Scientist: The target is protein archease: MDFIQQLLTAGERDLDHTADVQLHAWGDTLEEAFEQCAMAMFGYMTDTGTVEPLQATEVETQGDDLQSLLFHFLNEWLYKFSADEFFIAREVKVLNIDQRNFKLRSIGWGEEFSLSKHPQGTEVKAITYSAMQVYNEEKPEVFVILDI

The starting minibinder is: YEYSDEDFDVVAEIRPRRGMGGEPEYVVLVYARRKSDPSSPKESIGFFVMDVPRNARELERIVRRQIERFLAGLR

Colleague: All structures and outcomes here are computed predictions, not measurements.

Scientist: The first round makes R18L, V49Q and R65S in the binder. Its strand residue Val49 packs against target Lys125 and shares a backbone hydrogen bond with it, while Arg18 and Arg65 only graze target Phe86 and Asp16, respectively. What happens to affinity?

Colleague: Predicted affinity falls sharply, so the starting design stays. Gln49 keeps the Lys125 contacts and adds hydrogen bonds to target Ser82 and Glu123. Leu18 still grazes Phe86, and Ser65 has no steady contact. The new bonds may not repay the cost of burying a polar group, though no substitution is isolated.

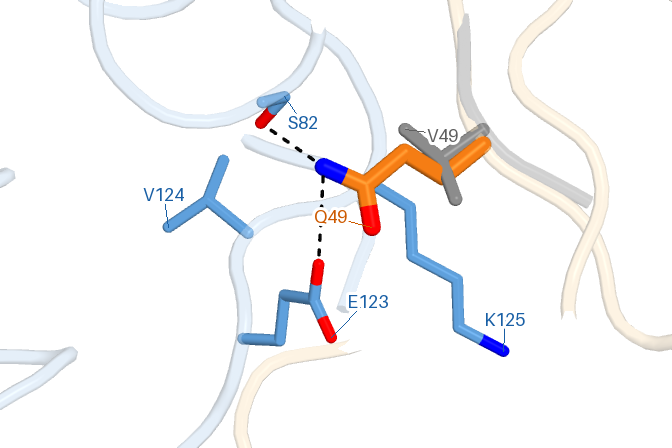
V49Q is shown by target Ser82, Glu123 and Lys125, with the old side chain gray, the new one orange and target residues blue. Throughout, dashed lines are the polar contacts of just the one model drawn; some don't hold up in repeat predictions, and the text doesn't count them.

Scientist: Binder Arg17, on a strand, hydrogen-bonds to the backbone of target Ser82 and rests against Ser82 and Phe86. Is R17V predicted to be the better binder?

Colleague: No, it is predicted to be far worse and is dropped. The variant cannot be placed reliably on the target, so its contacts are unknown. Valine probably lacks the reach and polar tip this site favors.

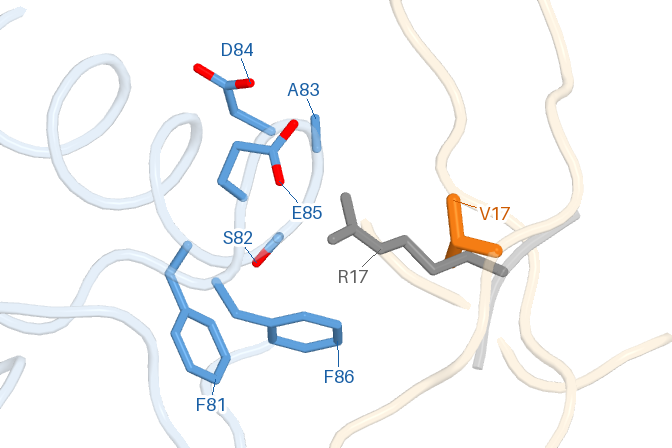
R17V is laid onto the earlier design's pose, near target Ser82 and Phe86.

Scientist: Binder Phe47 sits on a strand against target helix residues Asn75, Leu78, Tyr79 and Ser82. Does F47L lose affinity?

Colleague: No, it gains predicted affinity and becomes the best design so far. Leu47 keeps all that packing except Ser82, and its backbone hydrogen-bonds to Asn75. Binder Glu25 also gains a salt bridge to target Lys125. A smaller hydrophobic side chain may let the strand settle closer to the helix.

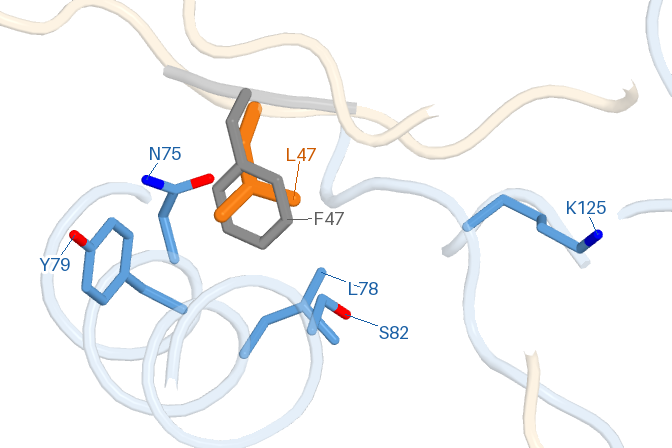
F47L is shown with target Asn75, Leu78, Tyr79 and Ser82.

Scientist: Next come R15Y, R17A and E25M, on the binder's strands. Arg15 brushes target Tyr79 and Ala83, Arg17 holds target Ser82 and Phe86, and Glu25 pairs with target Lys125 near the like-charged Glu123. Do they make a weaker binder?

Colleague: Yes, much weaker in the prediction, and none is kept. No dependable bound structure emerges. Shortening residue 17 is a plausible cause, given R17V, but the other substitutions may contribute.

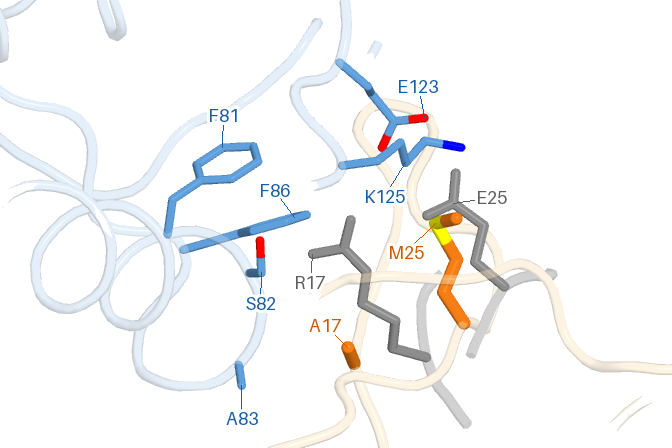
R17A and E25M are shown with target Ser82, Phe86, Glu123 and Lys125.

Scientist: Met20, in a binder loop, nestles among target Met45, Phe81, Phe113, Gln120 and Glu123. Does M20F enhance binding?

Colleague: No, it reduces predicted binding, so methionine stays. Phe20 trades target Phe113 for Gly121. Elsewhere, binder Val27 loses target Ala83, and binder Arg65 gains packing against target Asp14. A rigid ring probably fits this pocket less well than a flexible chain.

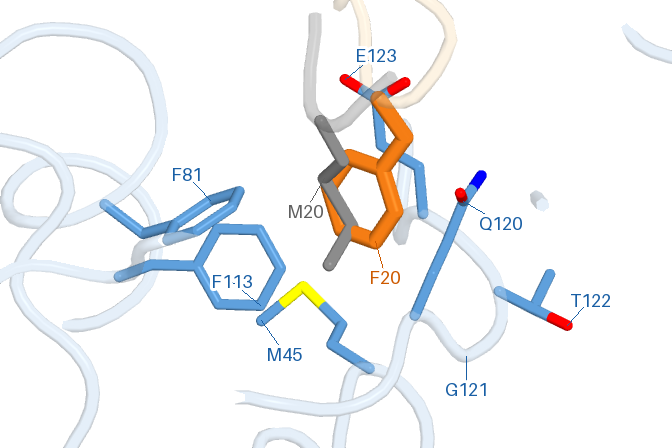
M20F is shown among target Met45, Phe81, Phe113 and Gly121.

Scientist: M20S puts a small polar residue in that same pocket. Is it positive, negative or null for affinity?

Colleague: Strongly negative, by the prediction, and it is discarded. Ser20 retains only target Phe113, probably leaving much of the hydrophobic pocket empty.

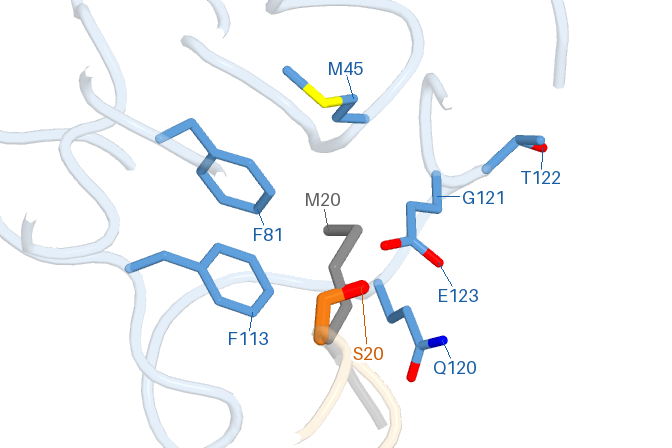
M20S is shown among target Met45, Phe81 and Phe113.

Scientist: Now take D51G, R61E and F70D. The binder's loop residue Asp51 skims target Lys125. On the binder's helix, Arg61 skims target Leu15, and Phe70 leans on target Phe71. How does affinity respond?

Colleague: Computed affinity decreases, and the best design so far stands. Gly51 just reaches target Leu15, while Glu61 and Asp70 have no lasting contacts. Losing aromatic packing could hurt, as could adding negative charge near an acidic target loop, but the effects cannot be separated.

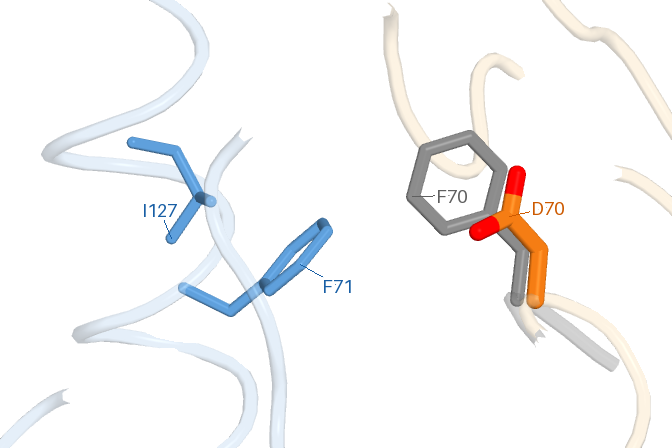
F70D is shown with target Phe71 and Ile127.

Scientist: R61F, R65K and F70Y all alter the binder's helix. Arg61 and Phe70 have the contacts just described, and Arg65 forms salt bridges with target Glu12, Asp14 and Asp16. Is this variant predicted to bind better?

Colleague: No, it is predicted to be worse and is set aside. Tyr70 still meets target Phe71, but Phe61 and Lys65 find no steady partner. The lost salt bridges are one possible cause, though this round cannot single out any position.

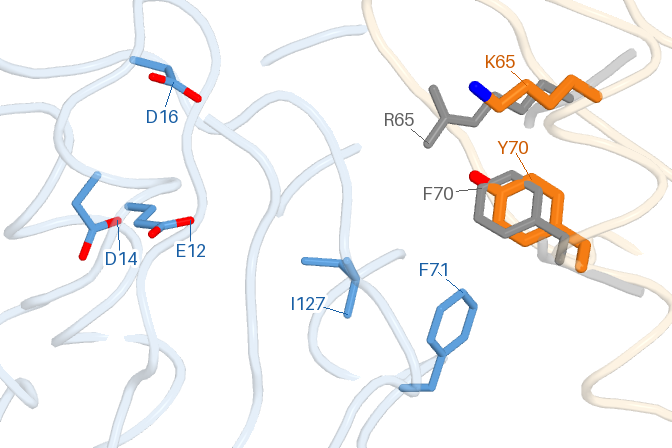
F70Y and R65K are shown with target Glu12, Asp14, Asp16 and Phe71.

Scientist: Consider R17K, E25Q and F70Y. Binder Arg17 contacts target Ser82 and Phe86, Glu25 lies by target Glu123 and Lys125, and Phe70 meets target Phe71. Does this variant lose affinity?

Colleague: No, it gains modelled affinity, and all three join the best design so far. Lys17 packs against target Ser82 and forms a salt bridge with Glu123. Gln25 gives up the Lys125 salt bridge but hydrogen-bonds to Glu123, and Tyr70 stays against Phe71. Replacing repulsion at Glu123 with attraction seems a likely reason, although the credit belongs to the set. Binder Arg65 loses its salt bridge to target Asp14.

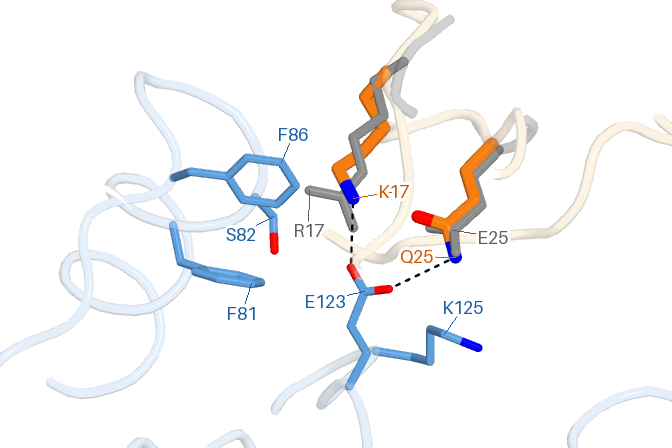
R17K and E25Q are shown with target Ser82, Glu123 and Lys125.

Scientist: E23Q, L29D and F48H are on the binder's strands. Glu23 sits near the like-charged target Glu123, Leu29 presses on target Tyr79, and Phe48 lightly touches target Lys125 and Ala126. Do they weaken binding?

Colleague: Yes, predicted binding is far weaker, and they are dropped. Gln23 and His48 make only slight contact with the same neighbors, and Asp29 hardly reaches Tyr79. Binder Ser44 loses a backbone hydrogen bond to target His72, though Arg65 regains target Asp14. Swapping hydrophobic packing for a charge at 29 is a reasonable suspect, but it is not tested alone.

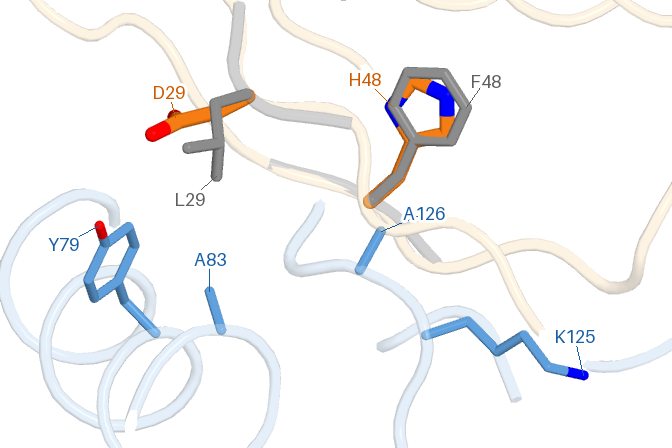
F48H and L29D are shown with target Tyr79, Lys125 and Ala126.

Scientist: Tyr1, on the binder's first strand, has no stable contact with the target. Does Y1M enhance binding?

Colleague: Yes, it enhances predicted binding and is carried forward. Met1 has no stable contact either, so the contacts do not explain the gain.

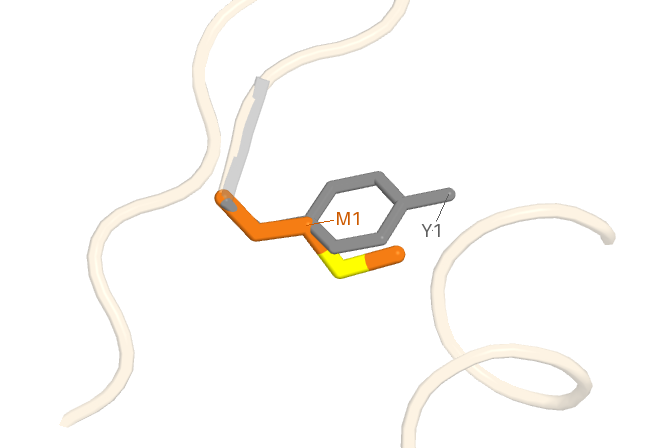
Y1M is shown with no target residue close enough to draw.

Scientist: This round combines M20Y, L29F and L47Q. Binder Met20 fills the pocket by target Phe81, Leu29 meets target Tyr79, and Leu47 lies against target Asn75, Leu78 and Tyr79. Positive, negative or null?

Colleague: The expected effect is strongly negative, and none is retained. There is no trustworthy pose to read contacts from. Larger rings at 20 and 29 and a polar group at 47 may disrupt several hydrophobic contacts at once.

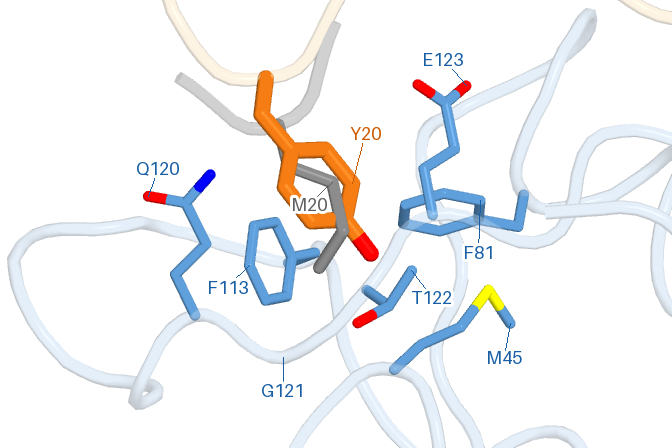
M20Y is shown among target Met45, Phe81 and Phe113.

Scientist: Binder Gly46, on a strand, makes glancing contact with target Phe71 and Asn75. What is the effect of G46K on affinity?

Colleague: Predicted affinity decreases greatly, so glycine stays. Lys46 only brushes target Asn75, Ala126 and Ile127. Binder Tyr70 gains contact with target Tyr129, but Leu47 loses its packing against target Asn75, and Arg61 its salt bridge to target Asp16. A long side chain here may push the strand out of position.

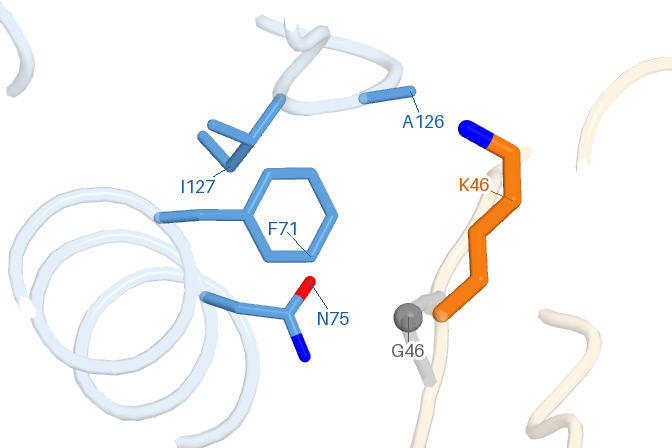
G46K is shown with target Phe71, Asn75, Ala126 and Ile127.

Scientist: Arg69, on the binder's helix, forms a salt bridge with target Asp147. Is R69T predicted to be the better binder?

Colleague: No, it is predicted to be comparable, and arginine remains. Thr69 has no steady contact, and binder Arg61 also loses its bridge to target Asp16. These charge pairs may add little, perhaps because water competes for them.

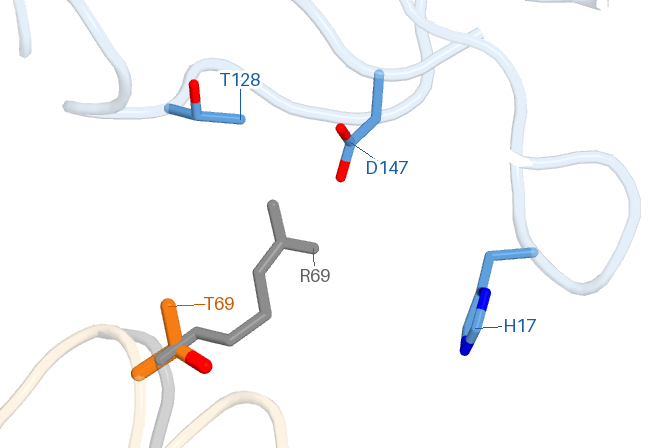
R69T is shown with target His17, Thr128 and Asp147.

Scientist: On the same helix, Arg65 now pairs with target Asp14 and rests on Leu15. Does R65H lose affinity?

Colleague: No, predicted affinity is preserved, though the substitution is not adopted. His65 keeps neither contact. That suggests they are dispensable here, and cautions against blaming R65K alone for the earlier loss.

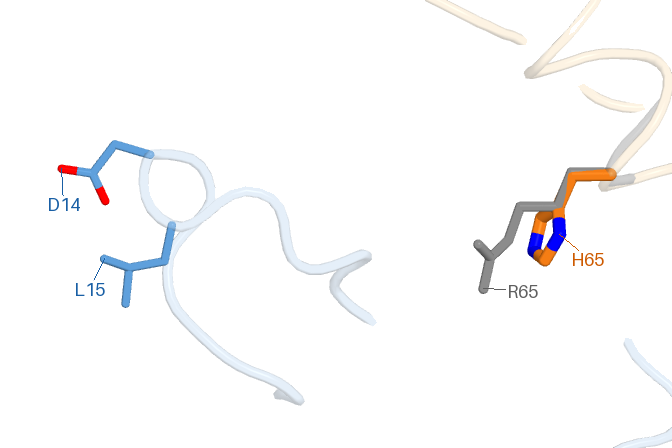
R65H is shown with target Asp14 and Leu15.

Scientist: Binder Met20 still sits among target Met45, Phe81, Phe113, Gln120 and Glu123. Does M20R make a weaker binder?

Colleague: Yes, far weaker as modelled, so methionine stays. The variant has no reliable placement. Even with Glu123 nearby, burying a charge among the pocket's hydrophobic residues is probably too costly.

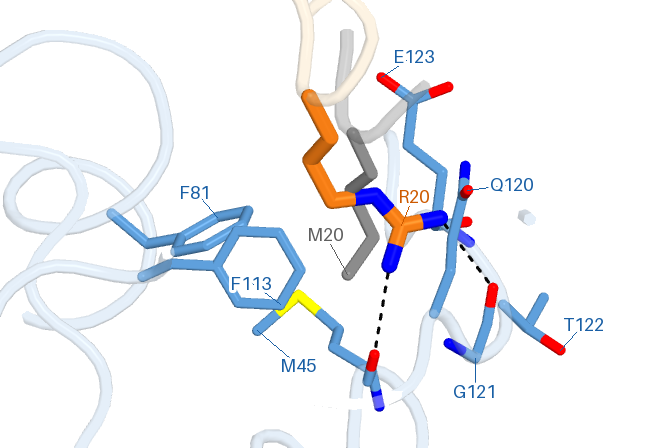
M20R is shown among target Met45, Phe81, Phe113 and Glu123.

Scientist: Which design is best overall?

Colleague: The one carrying Y1M, R17K, E25Q, F47L and F70Y. It is predicted to bind far better than the start, with a confidently modelled interface: MEYSDEDFDVVAEIRPKRGMGGEPQYVVLVYARRKSDPSSPKESIGLFVMDVPRNARELERIVRRQIERYLAGLR

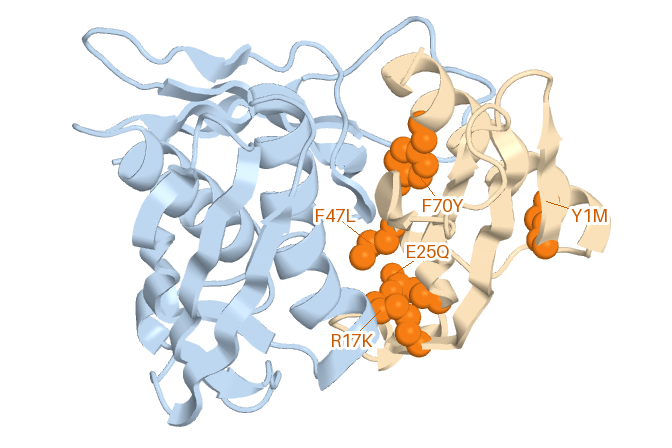
The final complex is shown with the target pale blue, the binder pale orange and side chains that differ from the start as orange spheres.

Scientist: What does this target want from a binder?

Colleague: The predictions favor well-fitted hydrophobic contacts. Binder position 20 prefers flexible methionine in the pocket of target Met45, Phe81 and Phe113, where phenylalanine, serine and arginine each do worse. Leucine at 47 suits the target helix around Leu78 better than phenylalanine, and neighboring position 46 favors glycine over lysine. Binder Leu29 against target Tyr79, Val49 against target Lys125 and an aromatic residue at 70 against target Phe71 also look worth keeping, though that evidence comes from combined substitutions.

Around target Glu123, the predictions favor a long, positive side chain at binder position 17, with lysine there and neutral glutamine at 25 succeeding as part of a set. The salt bridges from binder Arg65 and Arg69 each appear optional. They argue against shortening residue 17, crowding position 46 or putting polar and charged groups into the hydrophobic contacts.